# Minibinder variants against a DUF6894 domain-containing protein

The binder covers a mixed surface of a DUF6894 domain-containing protein, where helices and strands supply hydrophobic side chains and acidic residues lie alongside. The starting design, a 64-residue minibinder, meets this surface mainly through its third helix and the loop that follows.

Target sequence: MPRYFFNTRIGDELIVDPDGEDLRNPDRAWEVARQMILEVVKSEGTQPALLEAVIEVTDSDGEIVLEFPFTEALLDMPDQSATRH

Starting binder: RRRRYYRYFYFYYYIAAYLRERGAGAEAARESPERRRTIRRAARKMKRLLNPYFRRRGLPDFKQ

Here is the predicted structure of the unmutated complex.
Amino acid sequence: MPRYFFNTRIGDELIVDPDGEDLRNPDRAWEVARQMILEVVKSEGTQPALLEAVIEVTDSDGEIVLEFPFTEALLDMPDQSATRH
Amino acid sequence: RRRRYYRYFYFYYYIAAYLRERGAGAEAARESPERRRTIRRAARKMKRLLNPYFRRRGLPDFKQ
Repeated sequence: MPRYFFNTRIGDELIVDPDGEDLRNPDRAWEVARQMILEVVKSEGTQPALLEAVIEVTDSDGEIVLEFPFTEALLDMPDQSATRH
Repeated sequence: RRRRYYRYFYFYYYIAAYLRERGAGAEAARESPERRRTIRRAARKMKRLLNPYFRRRGLPDFKQ
């Protein structure tokens, strides 16, 4: 089972995930990244600085599989129908 | 950023996965006990790893 590392790029720093998670494919990694952000945001003491953070998911070869900005997880609310032209 | 080509591919993959989840619904929302544990473990680890970064910038730690 492939291993994916959920690193966090924030500002000029990259905070590396030392352990990673064993997941079936990149679609599962995408779901974990999204839910990780939502879990963190639901914690008391959510930091506004996280709005500048991006999760960089890498595989065991160190290749970036996907990048998930924290703001993208928060944009999962369907608000487009409220604004008509 | 000369590595943008790889990021465009990953960015496009992210957008496609996002639209797939919104369109597919139930398939993207499947929750298993193992997935819940993985998400919680990953989230707890991320908070722990981020606290030193926040502290260096005078920001509060995550509570958990």

All structures and binding outcomes here are computational predictions; none comes from an assay. Each step alters the working design, meaning the best variant so far, and is judged against it.

## Step 1: Q64→T

Q64→T is predicted to be neutral. The binder's last residue makes no lasting contact with the target as either glutamine or threonine. Although the binder shifts position, the working design keeps Q64.

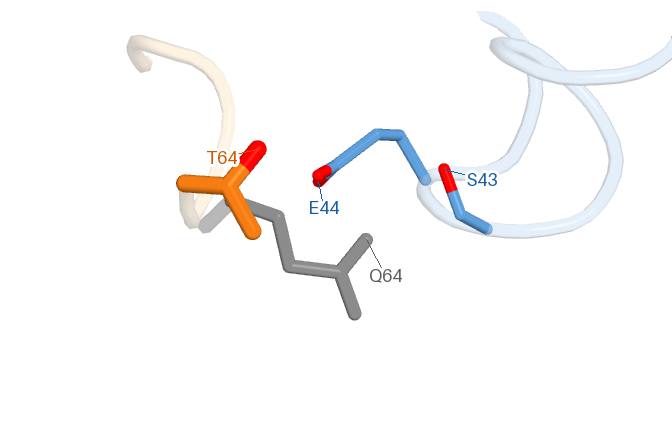
Q64→T near target S43 and E44, with the old side chain in gray, the new one in orange and target residues in blue. In every panel, a dashed line is a polar contact in that particular model; a bond that most other predictions lack is treated as absent in the text.

## Step 2: F62→L

With F62→L, computed binding goes up. In the binder's terminal loop, phenylalanine rests against target V40, Q47 and L50; the smaller leucine retains Q47 and L50. Losing a contact does not explain a gain, though the accompanying shift of the binder may improve the fit. L62 is carried forward.

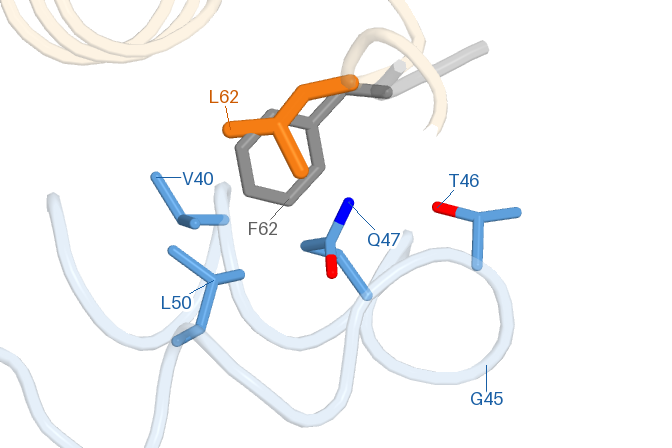
F62→L with target V40, G45, T46, Q47 and L50.

## Step 3: L49→F

L49→F is predicted to be strongly deleterious. Leucine, on the binder's third helix, only grazes target I15, V16, D17 and P18, and with phenylalanine the binder has no reliable placement. A rigid aromatic ring may fit poorly against this partly polar stretch. L49 stays.

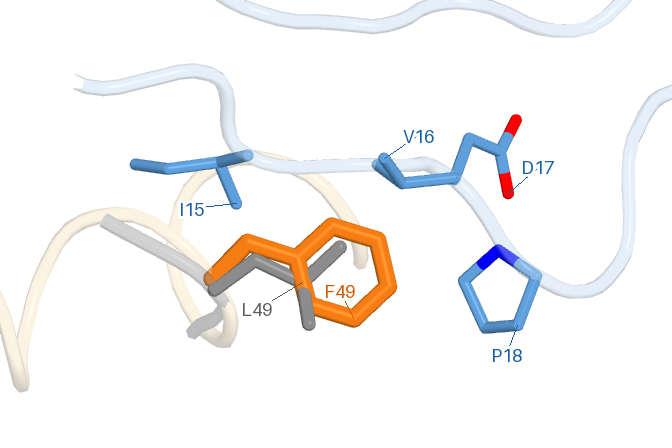
L49→F beside target I15, V16, D17 and P18.

## Step 4: K47→L

Computed binding is essentially unchanged by K47→L. Lysine on the third helix leans on target V40, while leucine touches both V40 and S43. As the binder resettles, its L49 gains target I15, its L62 gains target G45, and its L50 trades target T8 for I10. The charge at position 47 seems dispensable, but the change is not adopted.

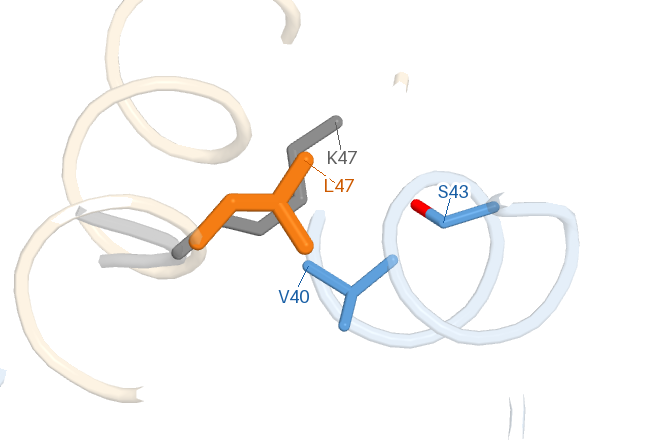
K47→L with target V40 and S43.

## Step 5: F54→Q

Computed binding goes down with F54→Q. The phenylalanine, late in the third helix, nestles among target I10, Q47, A49 and L50. The glutamine variant cannot be placed with confidence, plausibly because a polar amide is a poor substitute for a ring in this largely hydrophobic patch. F54 is retained.

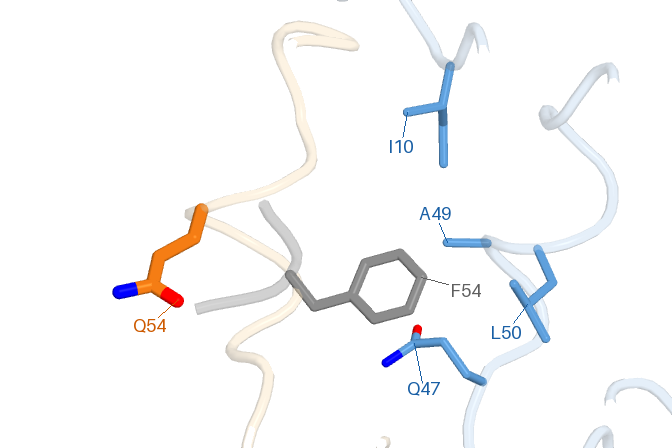
F54→Q, overlaid on the earlier design's pose, with target I10, Q47, A49 and L50.

## Step 6: F54→N

F54→N lowers computed binding sharply. No dependable complex emerges to replace the ring's packing against target I10, Q47, A49 and L50. Asparagine is polar and shorter than glutamine, so it probably fills even less of the space. The change is dropped.

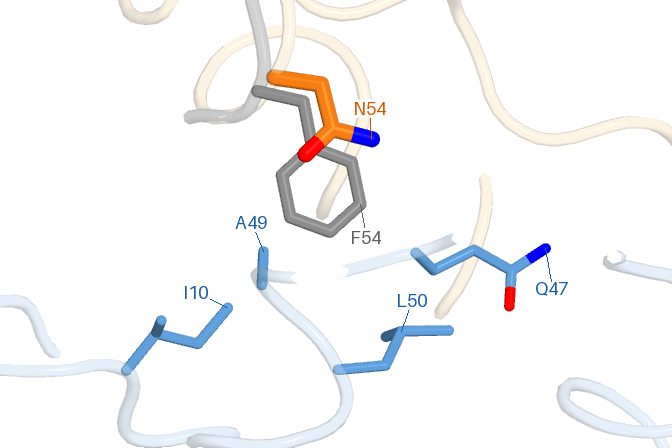
F54→N among target I10, Q47, A49 and L50.

## Step 7: L49→R

L49→R is predicted to be beneficial. Where leucine merely brushes the surface, arginine lies against target I15 and D17, forms a salt bridge with D17 and donates a hydrogen bond to the backbone of target F6. Its long, flexible stem and charged tip appear to suit both the nonpolar and the acidic parts of this site. The binder shifts and its K45 gives up a salt bridge to D17, apparently an affordable exchange. R49 joins the working design.

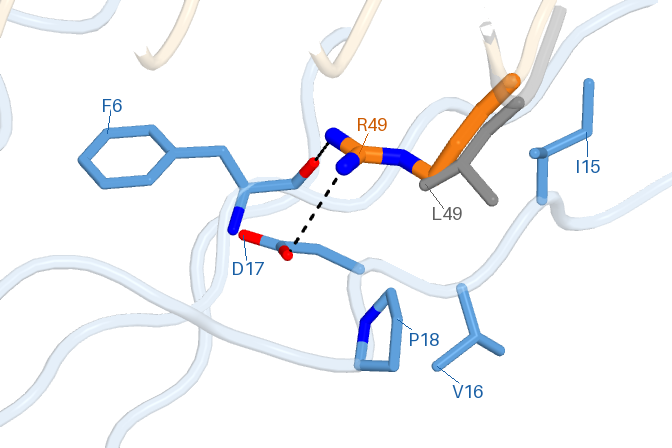
L49→R with target F6, I15, V16, D17 and P18.

## Step 8: L50→K

With L50→K, computed binding falls steeply. Binder L50, on the third helix, sits against T8 in a target strand, and the lysine variant finds no convincing binding position. The likely cost is putting a charge where a nonpolar side chain packs. The binder keeps L50.

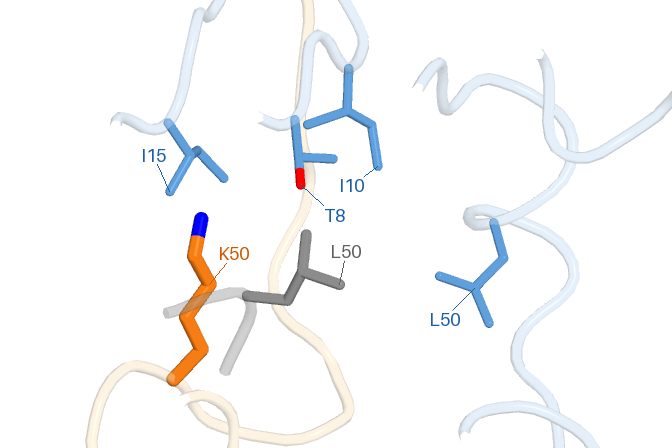
Binder L50→K, overlaid on the earlier design's pose, with target T8, I10, I15 and L50.

## Step 9: L50→M

The predicted effect of L50→M is strongly deleterious. Methionine touches target T8 just as leucine does, but the binder moves, bringing its Y14 onto target W30 and its R20 into a salt bridge with target D27. These contacts do not account for the loss. Together with the lysine result, it suggests that leucine's branched shape matters, beyond hydrophobicity alone. Leucine stays.

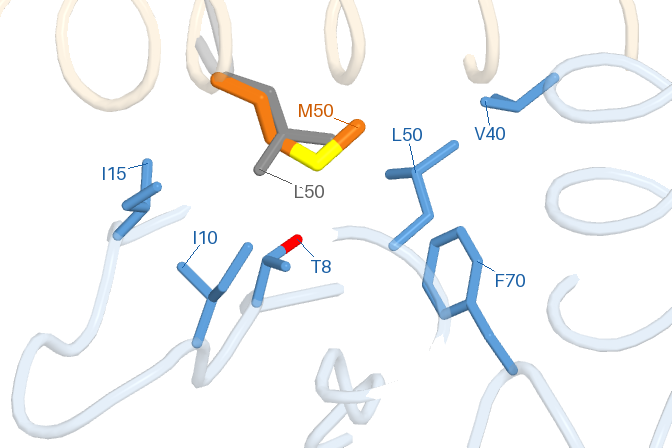
Binder L50→M with target T8, I10, I15, V40, L50 and F70.

## Step 10: F54→Y

F54→Y brings a large drop in computed binding. Tyrosine adds only a hydroxyl to the ring that contacts target I10, Q47, A49 and L50, yet the binder's placement becomes uncertain. As with glutamine and asparagine, a polar group seems unwelcome here, and the hydroxyl may also lack room. F54 remains.

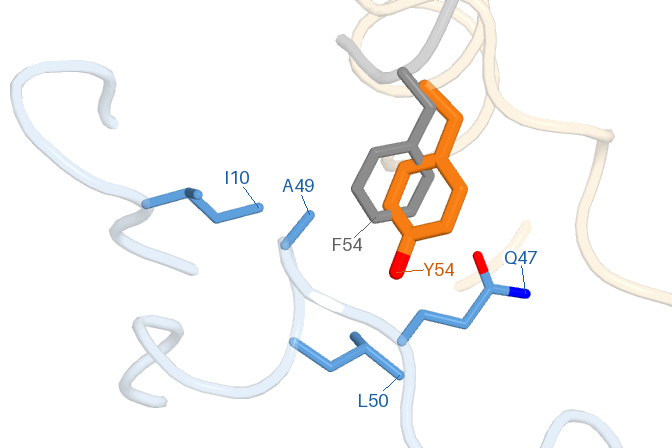
F54→Y among target I10, Q47, A49 and L50.

## Step 11: R49→W

R49→W is predicted to be highly deleterious. Tryptophan cannot reproduce arginine's salt bridge with target D17, and the variant yields no trustworthy arrangement. This echoes phenylalanine at the same position and suggests that bulky rings do not suit the surface around target I15 and D17. R49 is kept.

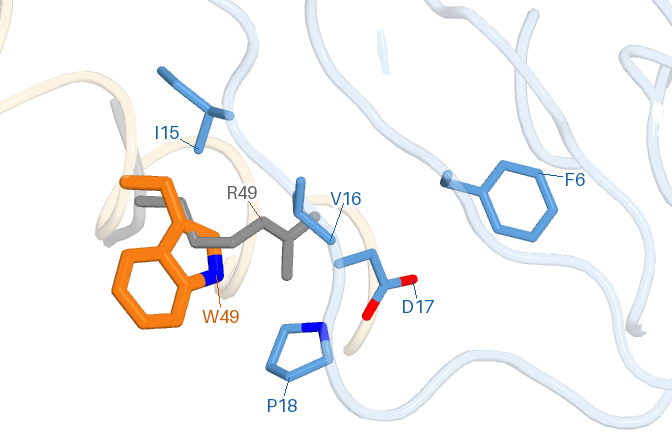
R49→W with target F6, I15, V16, D17 and P18.

## Step 12: I39→Y

Computed binding declines with I39→Y. Isoleucine on the third helix contacts Q35 in a target helix, and tyrosine reaches target V32 as well. However, the binder shifts, and target Q47 loses both its hydrogen bond with the backbone of binder P60 and its packing with binder L62. The larger ring may gain local contact at the terminal loop's expense. I39 stays.

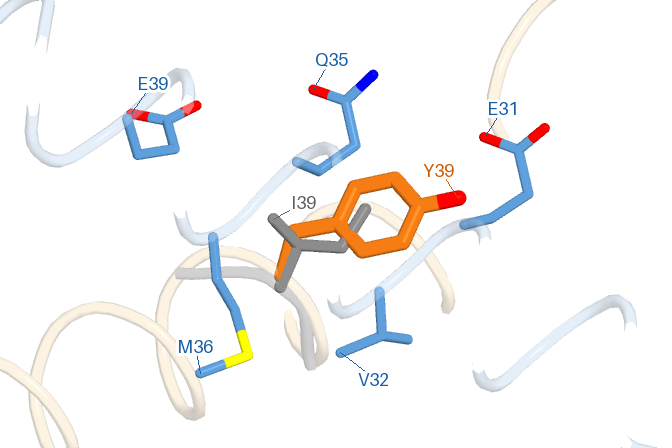
I39→Y facing target E31, V32, Q35, M36 and E39.

## Step 13: R49→T

R49→T is predicted to be deleterious. Threonine only skims target I15, V16 and P18, without arginine's bonds to target D17 and the F6 backbone. In the shifted complex, binder K45 recovers its salt bridge with D17, but this apparently cannot make up for the lost reach and charge. The working design retains arginine.

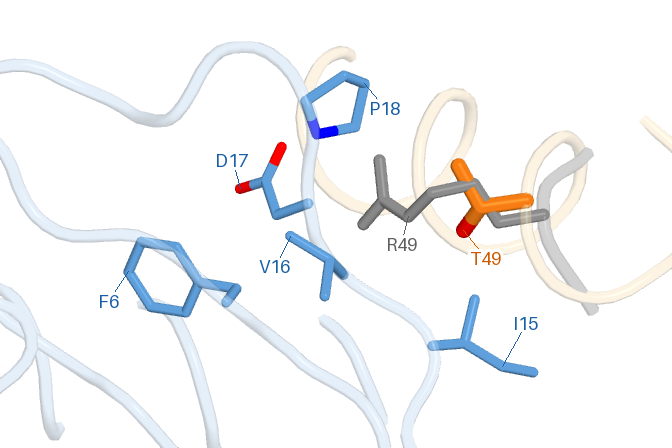
R49→T with target F6, I15, V16, D17 and P18.

## Step 14: A43→Y

A43→Y sends computed binding far down. The alanine, on the third helix, lies against target E39, and with tyrosine no well-defined complex is predicted. The two helices probably approach too closely here to admit a large ring. A43 is kept.

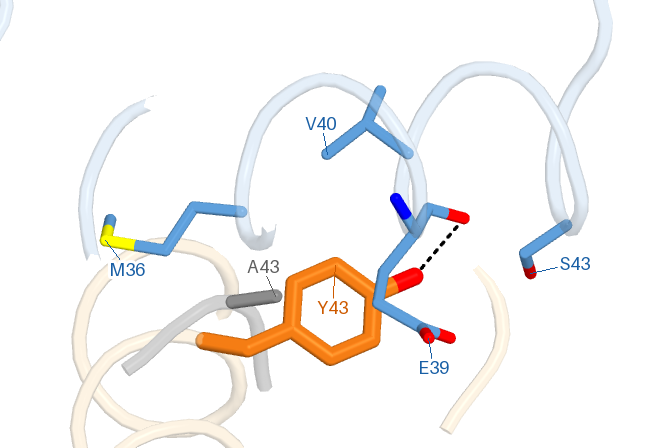
A43→Y facing target M36, E39, V40 and S43.

## Step 15: F9→E

Computed binding rises with F9→E. Phenylalanine on the binder's first helix has no stable target contact, and glutamate only brushes target P48. Its neighbours do more: binder Y12 gains hydrogen bonds to target T46 and the Q47 backbone, and binder Y13 settles against Q47. Meanwhile, binder M46 loses target V40, binder L62 loses Q47, and binder K63 loses a backbone hydrogen bond with target E44. The benefit seems indirect, coming from closer engagement of the first helix with this target loop. E9 is carried forward.

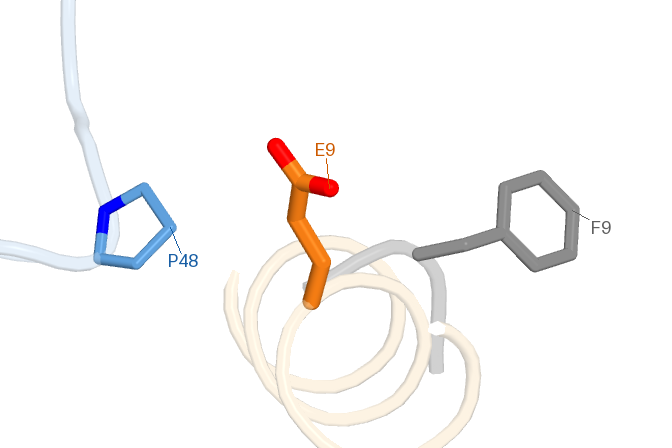
F9→E near target P48, with the old binder overlaid on the new pose.

## Step 16: E31→M

E31→M is predicted to be beneficial. Binder E31, in a loop, has no persistent partner, whereas methionine lays its flexible, nonpolar side chain against target Q35. Elsewhere, binder E9 and L19 gain packing with target P48 and K42, respectively, and binder E27 forms a salt bridge with target R34. Binder A24 loses its contacts with target L38 and K42, and binder G25 its backbone hydrogen bond to Q35. Both the new contact and the wider rearrangement may contribute. M31 enters the working design.

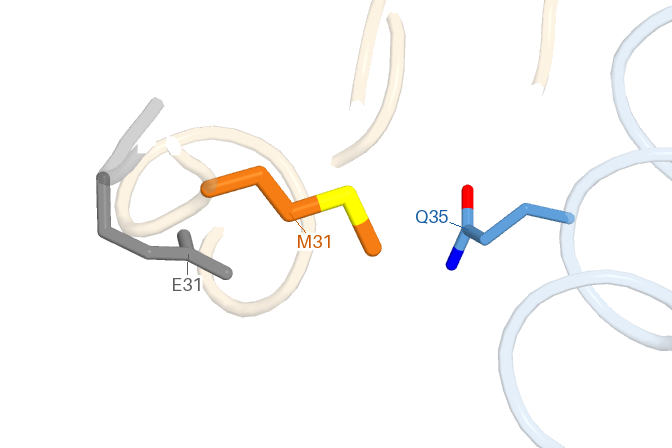
Binder E31→M with target Q35.

## The final design: F9→E/E31→M/L49→R/F62→L

The best variant overall combines F9→E/E31→M/L49→R/F62→L. Its computed binding is far better than that of the start, and its interface is predicted with confidence.

Final binder: RRRRYYRYEYFYYYIAAYLRERGAGAEAARMSPERRRTIRRAARKMKRRLNPYFRRRGLPDLKQ

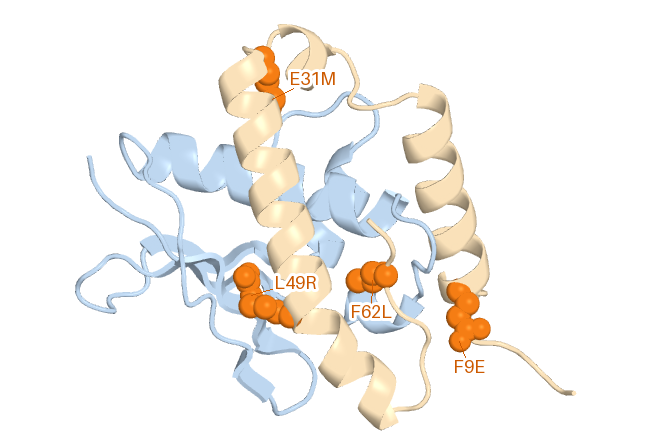
The final complex, with the target in pale blue, the binder in pale orange and side chains that differ from the start as orange spheres.

## What the predictions favor

The predictions favor a third helix with closely fitted nonpolar side chains: phenylalanine at 54 against target I10, Q47 and L50, leucine at 50 by target T8 and I10, alanine at 43 and isoleucine at 39. Binder M46 adds packing against target M36 and F70, though it is not varied.

Basic side chains meet the surrounding acids. Arginine is the best residue tried at 49, where it reaches both target D17 and the F6 backbone. Binder R35, R41 and K45 pair with target E31, E21 and D19, respectively, and binder R56 and R57 with target E13, although no step tests these positions.

Outside that helix, the predictions prefer leucine at 62, methionine at 31 and glutamate at 9, with binder Y12 and Y13 engaging the target loop from T46 to P48. They disfavor polar groups at 54, lysine or methionine at 50, aromatic rings or threonine at 49, and tyrosine at 39 or 43.